Reshaping an antibody against a bacterial DUF892 family protein

Target sequence: MNDTRSQLNSLLAYWLEHNVEHGAEFREWADKIAVEHADIAEQLRKAADKMAEADGHLNRAQQLLK

Starting antibody Fv: VH: EVKLLESGGGLVKPGGSLKLSCTASGITYQPLGRSWVRQIPEKRLEWVASILSNGAIKYPDSVAGRFTISRDNVRNILYLQMSSLRSEDTALYYCARGWPLKYWGQGTLVTVSS VL: DIVMTQAAFSNPVTLGTSASISCRSTKSLLGFFGIIELYWYLQKPGQSPQLLIYQLSNRASGVPNRFSSSGSGTDFTLRISRVEAEDVGVYYCAQGILFQQTFGGGTKLEIK

Backbone model:
Amino acid sequence: MNDTRSQLNSLLAYWLEHNVEHGAEFREWADKIAVEHADIAEQLRKAADKMAEADGHLNRAQQLLK
Amino acid sequence: EVKLLESGGGLVKPGGSLKLSCTASGITYQPLGRSWVRQIPEKRLEWVASILSNGAIKYPDSVAGRFTISRDNVRNILYLQMSSLRSEDTALYYCARGWPLKYWGQGTLVTVSS
Amino acid sequence: DIVMTQAAFSNPVTLGTSASISCRSTKSLLGFFGIIELYWYLQKPGQSPQLLIYQLSNRASGVPNRFSSSGSGTDFTLRISRVEAEDVGVYYCAQGILFQQTFGGGTKLEIK
């Protein structure tokens, strides 16, 4: 199961890095749309917050895998 | 707008040390990955260090054991501690943020010469 | 490890025509989920590098659609339609497997 652990470690790194970029994009677009549609901006910020929470769990999983 | 500014470059003798800094402003999302990339004048780009968003640190073999990347998240500063410097390390050193390397500074020149 | 190879100069092109810049890797750049980890950067004279293309064919924000990239396996091409004077610079391909970057030597775009 060294292959499984190695694959999961690489996937966790992949997911974490890409999720961070997506969260940043959600916040950027929230800022862009906030004046025109504050309700959409709120949902994008909430989505980014939830992604950051998910990334906390993914990061912890990677730490436990080490 | 994200802006990155490197500092700490200069002239140093072989075997010496330098510590580079990169300050960042305009960042709306702190966890982005951080990297150092160097450029030998009129030649190739070479990646030399990264801290990924999860805190993992990576180096190529060319600098492993000689360079140390670190960060101060409170002050939003990225560092590169360089030691055992060689003439081959002479380059313009850029900091960069994101994955892929989306934001780049203007670079700080390190010259390693006798 | 992975080596990225580019010719140092493109074939010179006339403004308004198309240019192609080739890049080759020593190993497949196929990453997770079938995504090819091939990247293009442009360095205009006197400027820092800027991201043009990520993960084979995606244009970075603000990059005009006259820039496109394609390829498979180990052979990749950046195509610039309707070359403009502001496109002059050095184009670097890079691999991004496992969040490491290895750059090609760069290809200088020359205008006739």
């Amino acid at each position: 199961m060294n292959d499984t652990r190695s694959q999961l470690n690489s996937l966790l790194a992949y997911w974490l890095e890409h999720n961070v970029e997506h969260g940043a994009e959600f916040r950027e677009w929230a800022d862009k749309i906030a004046v025109e549609h504050a309700d959409i901006a709120e949902q994008l910020r909430k989505a980014a917050d939830k992604m950051a929470e998910a990334d906390g769990h993914l990061n912890r999983a990677q730490q436990l895998l080490k | 707008e994200v802006k990155l500014l490197e500092s700490g470059g200069g002239l140093v003798k072989p075997g010496g040390s330098l510590k580079l800094s990169c300050t960042a402003s305009g960042i709306t999302y702190q966890p982005l990955g951080r990297s150092w990339v160097r450029q030998i004048p009129e030649k190739r780009l070479e990646w030399v260090a990264s801290i990924l968003s999860n805190g993992a640190i990576k180096y190529p073999d060319s600098v492993a054991g000689r360079f140390t990347i670190s960060r101060d998240n409170v002050r939003n500063i990225l560092y590169l501690q360089m030691s055992s410097l060689r003439s081959e390390d002479t380059a313009l050193y850029y900091c960069a943020r994101g994955w892929p390397l989306k934001y780049w500074g203007q670079g700080t020149l390190v010259t390693v010469s006798s | 490890d992975i080596v990225m190879t580019q010719a140092a100069f493109s074939n010179p092109v006339t403004l308004g025509t198309s240019a192609s810049i080739s890049c080759r890797s020593t190993k497949s750049l196929l990453g997770f989920f079938g995504i090819i980890e091939l990247y293009w950067y442009l360095q205009k004279p006197g400027q820092s590098p800027q991201l043009l293309i990520y993960q084979l064919s995606n244009r970075a924000s603000g990059v005009p659609n006259r820039f496109s990239s394609s390829g498979s396996g180990t052979d990749f091409t950046l195509r610039i339609s309707r070359v403009e004077a502001e496109d002059v610079g050095v184009y670097y391909c890079a691999q991004g497997i496992l969040f490491q970057q290895t750059f090609g030597g760069g290809t200088k775009l020359e205008i006739k």

The site lies on the target's helices, in a stretch from Gln7 to Arg27 together with Ala52, Asp55, Asn59 and Gln62. It mixes nonpolar and aromatic side chains, such as Leu11, Tyr14 and Val20, with acids such as Glu17 and Glu21.

Antibody residues are marked heavy or light and numbered sequentially along each chain; unmarked residues are the target's. All structures, and all gains or losses in binding, are computed rather than measured. Each variant is built on the best design so far, the incumbent. The first incumbent is the starting antibody, which cannot be placed confidently on the target.

Heavy Leu32Val with light Phe32Met/Ile35Met/Gln55Tyr is predicted to engage the target less well than the starting antibody. These replacements in CDR-H1, L1 and L2 leave the placement uncertain, so no contacts explain the drop.

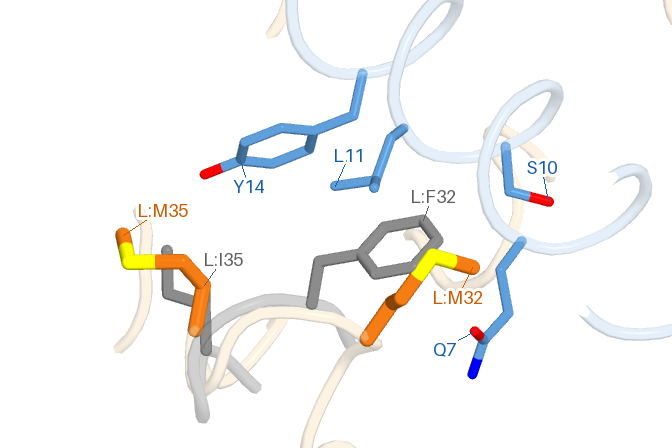
Light Phe32Met/Ile35Met with target Gln7, Ser10, Leu11 and Tyr14, showing old side chains in gray, new ones in orange and target residues in blue. These views use one predicted model apiece and draw its polar contacts as dashes; the text goes by what most predictions agree on, which may be fewer bonds.

Heavy Leu32Phe/Lys58Tyr with light Gly31Phe/Leu98Asn increases predicted binding and becomes the incumbent. A defined pose emerges: heavy Phe32 rests against Val20, Glu21 and Ala24, and light Phe31 against Tyr14. Heavy Tyr58 and light Asn98 make no lasting contact. The rings plausibly supply broad surfaces for the helix to lie against, though all four changes share the credit.

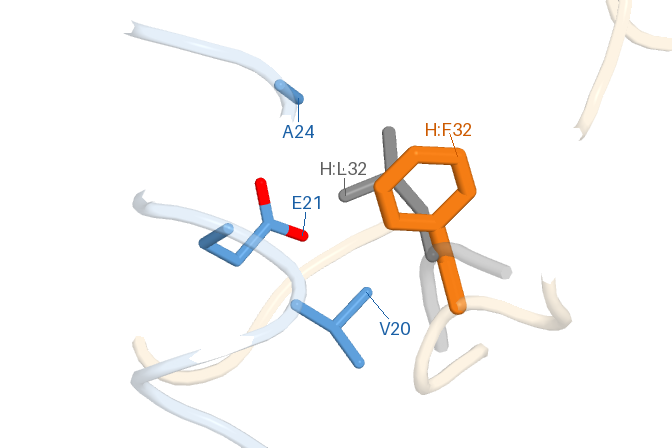
Heavy Leu32Phe with target Val20, Glu21 and Ala24.

Heavy Leu52Ile with light Leu30Val likely gives a worse modelled interface than the incumbent's. Heavy Leu52 in CDR-H2 lay against Glu17, light Leu30 had no regular partner, and now the pose is uncertain. Both new side chains branch closer to the backbone, which may suit these loops poorly.

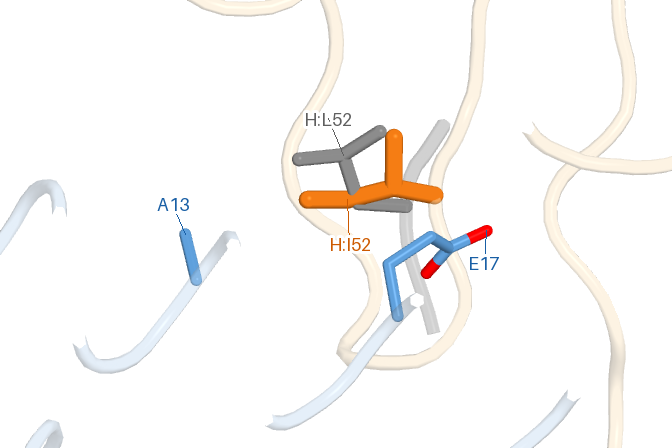
Heavy Leu52Ile with target Ala13 and Glu17.

Heavy Asn54Gly/Gly98Asp with light Phe32Tyr/Gln55Asp sharply reduces predicted engagement, leaving no reliable pose. In the incumbent, heavy Asn54 hydrogen-bonds to Gln62, light Gln55 hydrogen-bonds to Tyr14, and light Phe32 covers Gln7 and Leu11. Heavy Gly98 grazes Glu21, so aspartate there could bring like charges together, one of several possible causes.

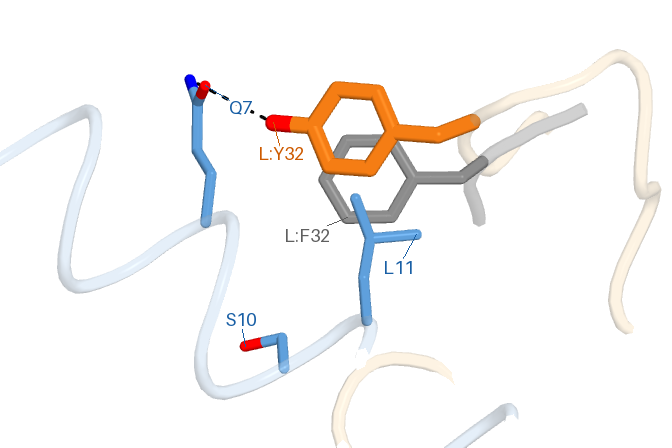
Light Phe32Tyr with target Gln7, Ser10 and Leu11.

Heavy Gln30Thr/Leu52Ile decreases predicted binding. Heavy Gln30 in CDR-H1 touched Val20 and Ala52 and hydrogen-bonded to Asp55, whereas the shorter threonine only brushes Val20. Heavy Ile52 skims Ala13 and Glu17, where leucine sat firmly against Glu17. Both variants with this isoleucine have lost ground, suggesting that leucine's shape fits better.

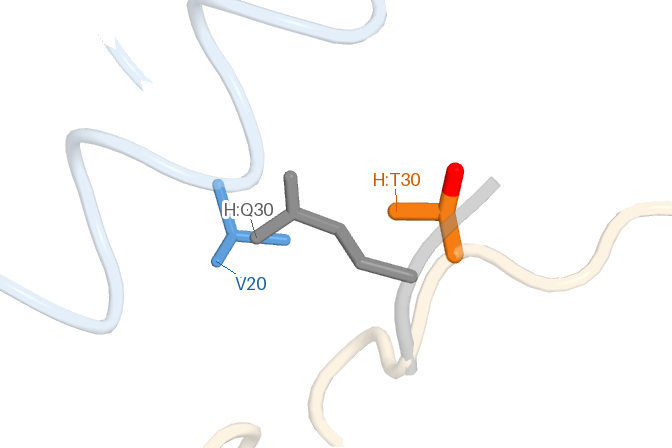
Heavy Gln30Thr with target Val20, the old binder laid onto the new pose.

With heavy Arg97Lys and light Phe32His, the modelled interface is likely worse, and the placement becomes uncertain. Heavy Arg97 in CDR-H3 formed a salt bridge with Glu21; lysine keeps the charge but lacks the forked, flat tip. Histidine offers Gln7 and Leu11 a smaller, more polar ring. Either change could be responsible.

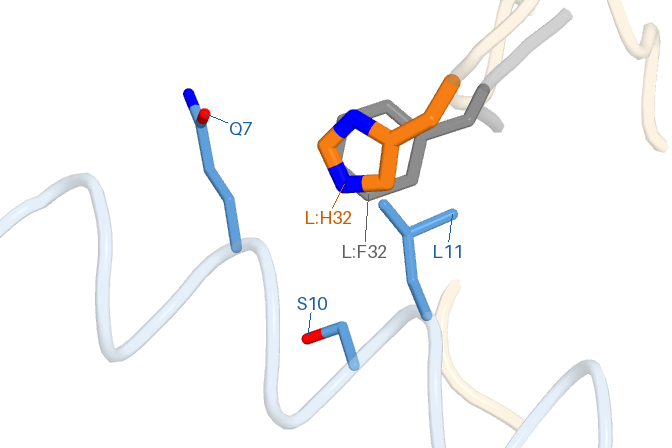
Light Phe32His with target Gln7, Ser10 and Leu11.

Heavy Trp99Tyr with light Phe33Tyr improves predicted engagement, and both replacements are kept. Heavy Trp99 grazed Glu17 and His18, the tyrosine grazes only His18, and light position 33 stays against Leu11. The contacts do not explain the gain.

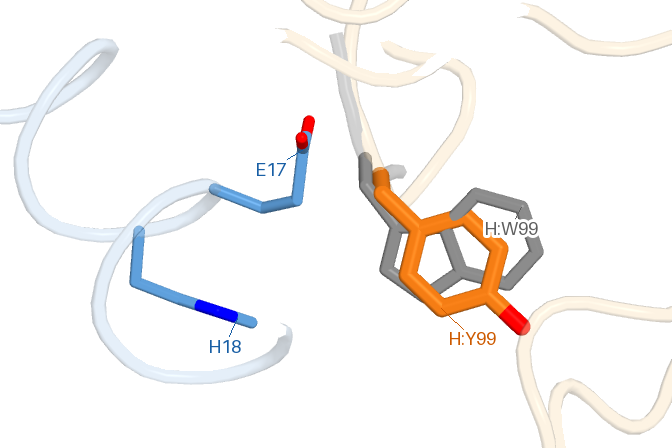
Heavy Trp99Tyr with target Glu17 and His18.

Heavy Tyr29Glu with light Ile35Leu brings a large decrease in predicted binding, with no dependable pose. Heavy Tyr29 lay along Arg27, and light Ile35 against Tyr14. Glutamate might seem a natural partner for arginine, but it gives up a flat ring and adds charge near an acidic face. The reshaped light side chain may matter too.

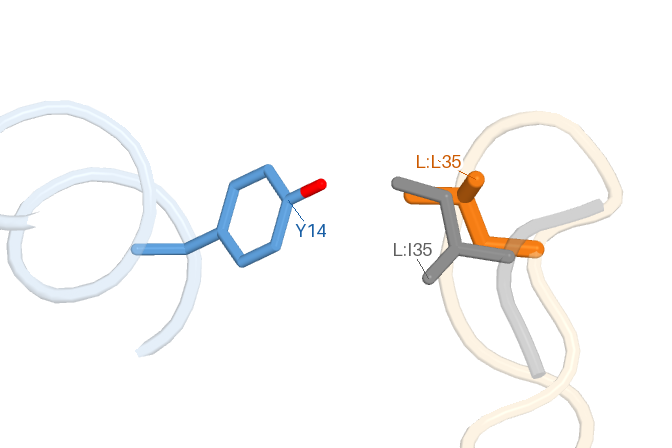
Light Ile35Leu with target Tyr14.

Heavy Tyr99Gln with light Phe31Ile likely makes the modelled interface far worse. Light Phe31 spanned Ser10, Leu11 and Tyr14, but isoleucine reaches only Tyr14, and neighboring light Phe32 shifts from Gln7 to Ser10. Heavy Gln99 now meets Glu17 instead of brushing His18, the heavy Gly33 backbone hydrogen-bonds to Glu17, and heavy Ser53 touches Val20. These additions apparently cannot make up for two lost rings.

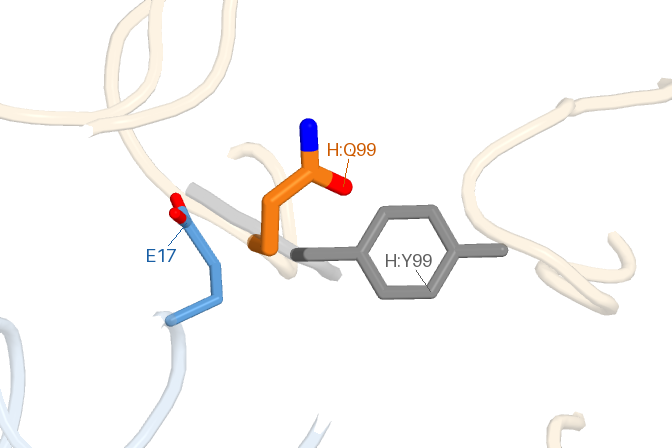
Heavy Tyr99Gln with target Glu17.

Heavy Pro100Ala with light Gln101Arg improves predicted engagement and takes over as incumbent. Neither CDR3 position holds a contact before or after. Nearby, heavy Tyr99 gains a hydrogen bond to His18, while Glu17 loses a hydrogen bond from heavy Ser53 and its contact with light Phe99. The benefit may be indirect, through loop flexibility or added positive charge.

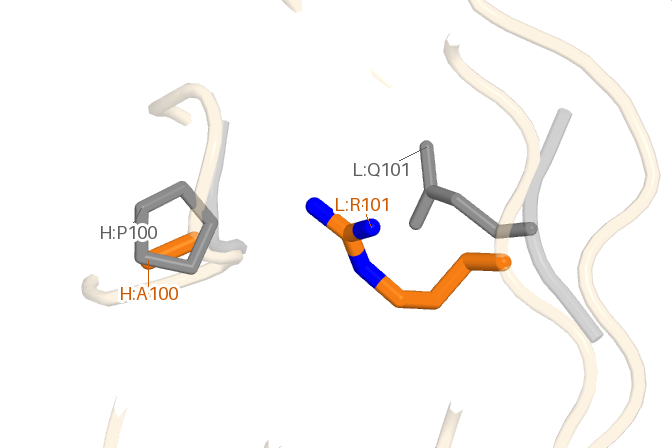
Heavy Pro100Ala and light Gln101Arg, with no target residue close enough to draw.

Light Gly96Ser/Gln100Arg increases predicted binding and is carried forward. Again, neither old nor new residues settle against the target. Light Phe99 returns to Glu17, and heavy Tyr99 loses its hydrogen bond to His18. A subtly reshaped CDR-L3, or attraction toward the target's acids, could account for the gain.

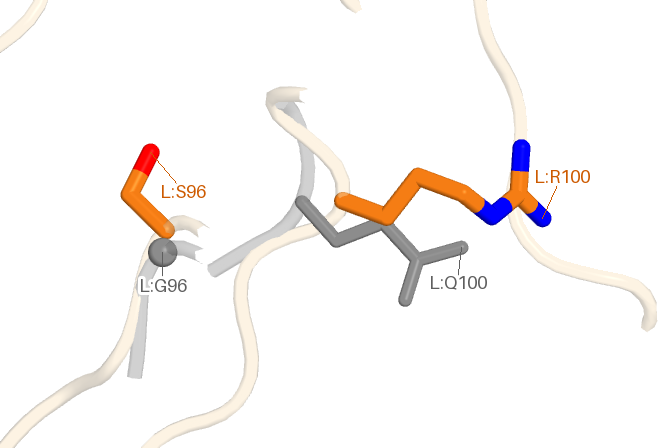
Light Gly96Ser/Gln100Arg, with no target residue close enough to draw.

Heavy Gln30Thr/Phe32Leu likely yields a poorer modelled interface. Threonine gives up the Asp55 hydrogen bond and only skims Val20, Ala24 and Arg27. Leucine retains Val20 and Glu21 but misses Ala24, suggesting that the ring's reach matters. Heavy Tyr99 trades packing against Glu21 for a backbone hydrogen bond to it, and meets Tyr14 as light Phe99 leaves that residue.

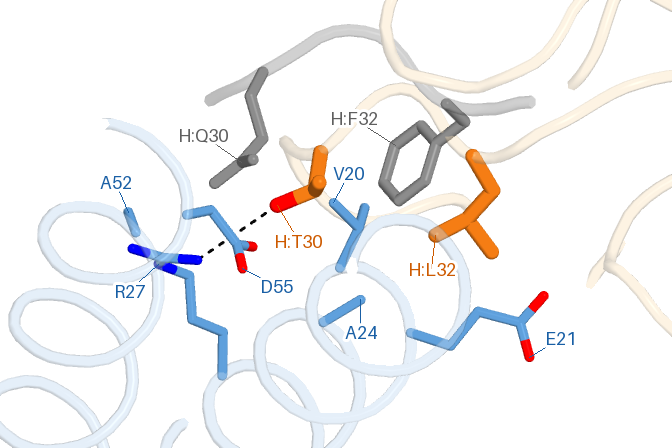
Heavy Gln30Thr/Phe32Leu with target Val20, Glu21, Ala24, Arg27, Ala52 and Asp55.

Heavy Gln30Thr/Arg34Met leaves predicted engagement comparable, and the incumbent stays. Threonine again loses Asp55 and only brushes Val20, heavy position 34 has no regular partner either way, and heavy Tyr99 gains a backbone hydrogen bond to Glu21. This tie suggests that the earlier losses with threonine owe more to the accompanying replacements.

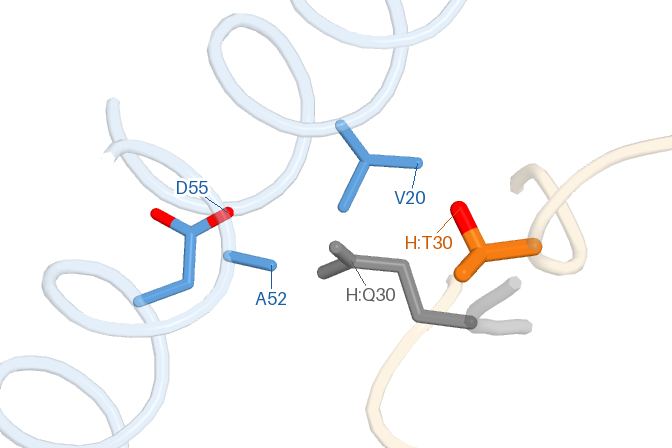
Heavy Gln30Thr with target Val20, Ala52 and Asp55.

Heavy Ser53Thr/Gly98Ala decreases predicted binding. Threonine keeps the backbone hydrogen bond to Glu17 and adds another through its side chain, while alanine, like glycine, grazes Glu21. Heavy Tyr29 picks up Ala24, Glu28 and Asp31, but heavy Phe32 loses Glu21 and Ala24, and heavy Tyr99 loses Glu21. The extra methyl groups may nudge those two rings out of place.

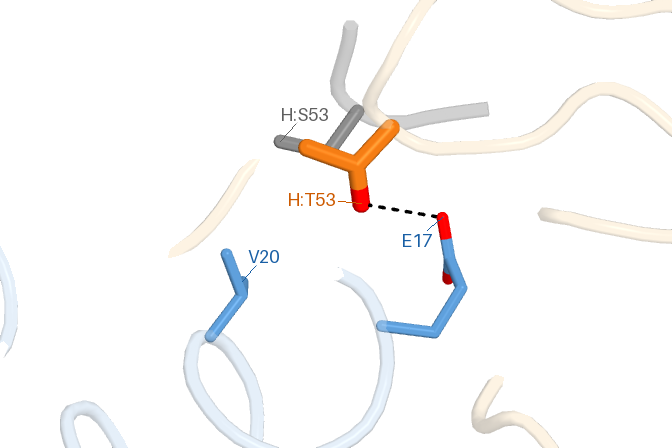
Heavy Ser53Thr with target Glu17 and Val20.

Heavy Gln30Thr with light Ile97Leu gives a modelled interface likely equal to the incumbent's, and is not kept. Threonine lies against Val20 without bonding to Asp55, heavy Tyr29 slips off Arg27, and light position 97 remains without a partner. The Asp55 bond again looks dispensable.

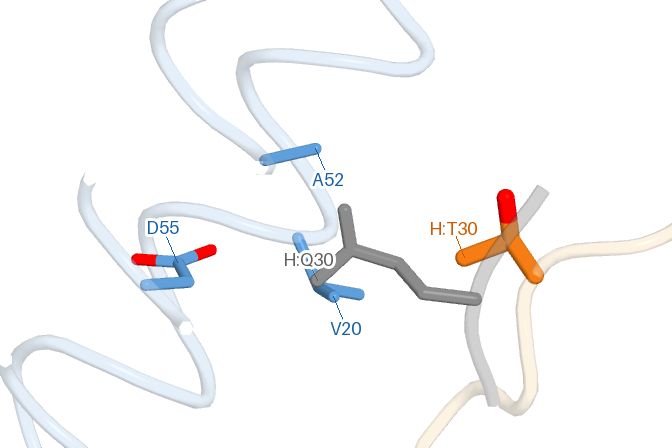
Heavy Gln30Thr with target Val20, Ala52 and Asp55.

Heavy Arg34Met/Ile57Leu leaves predicted engagement about the same, so the incumbent stands. Neither position makes a sustained contact before or after, which probably explains the tolerance.

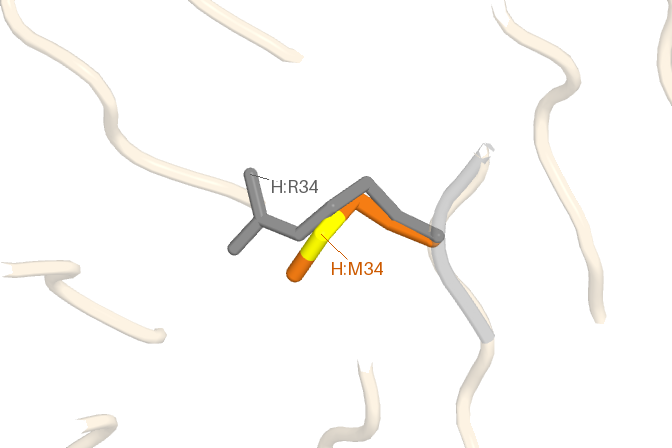
Heavy Arg34Met, with no target residue close enough to draw.

The best design overall carries heavy Leu32Phe/Lys58Tyr/Trp99Tyr/Pro100Ala and light Gly31Phe/Phe33Tyr/Gly96Ser/Leu98Asn/Gln100Arg/Gln101Arg. It is predicted to bind far better than the starting antibody, with moderate confidence in the interface.

Final sequence: VH: EVKLLESGGGLVKPGGSLKLSCTASGITYQPFGRSWVRQIPEKRLEWVASILSNGAIYYPDSVAGRFTISRDNVRNILYLQMSSLRSEDTALYYCARGYALKYWGQGTLVTVSS VL: DIVMTQAAFSNPVTLGTSASISCRSTKSLLFFYGIIELYWYLQKPGQSPQLLIYQLSNRASGVPNRFSSSGSGTDFTLRISRVEAEDVGVYYCAQSINFRRTFGGGTKLEIK

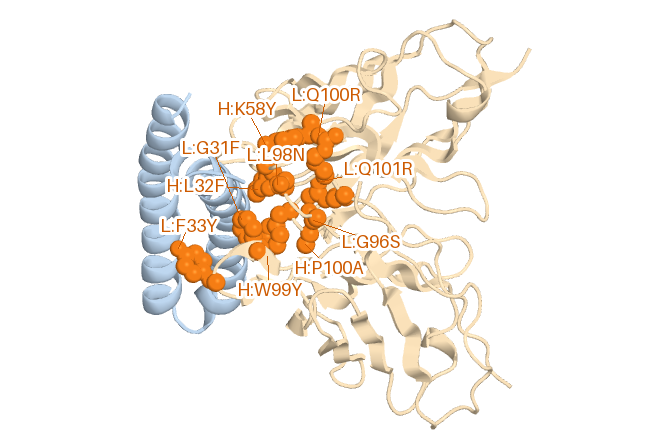
The final complex, with the target in pale blue, the binder in pale orange and side chains that differ from the start as orange spheres.

The predictions favor aromatic side chains laid along the target's helix. Light Phe31, Phe32 and Tyr33 surround Leu11, while light Phe31, Ile35 and Phe99 meet Tyr14. Farther along, heavy Tyr99 covers Glu17, His18 and Glu21, heavy Phe32 covers Val20, Glu21 and Ala24, and heavy Tyr29 lies against Arg27.

Around these rings, the predictions favor heavy Arg97 paired with Glu21, heavy Leu52 and Ser53 at Glu17, and hydrogen bonds from heavy Asn54 to Gln62 and light Gln55 to Tyr14. Arginines at light 100 and 101 accompany gains without steady contact, while heavy 30, 34 and 57 and light 97 tolerate the changes tried. The models argue against swapping the contacting rings for nonaromatic side chains, adding acids at the interface, putting isoleucine at heavy 52 or enlarging heavy Gly98. Since every variant combines replacements, these preferences remain inferences about individual positions.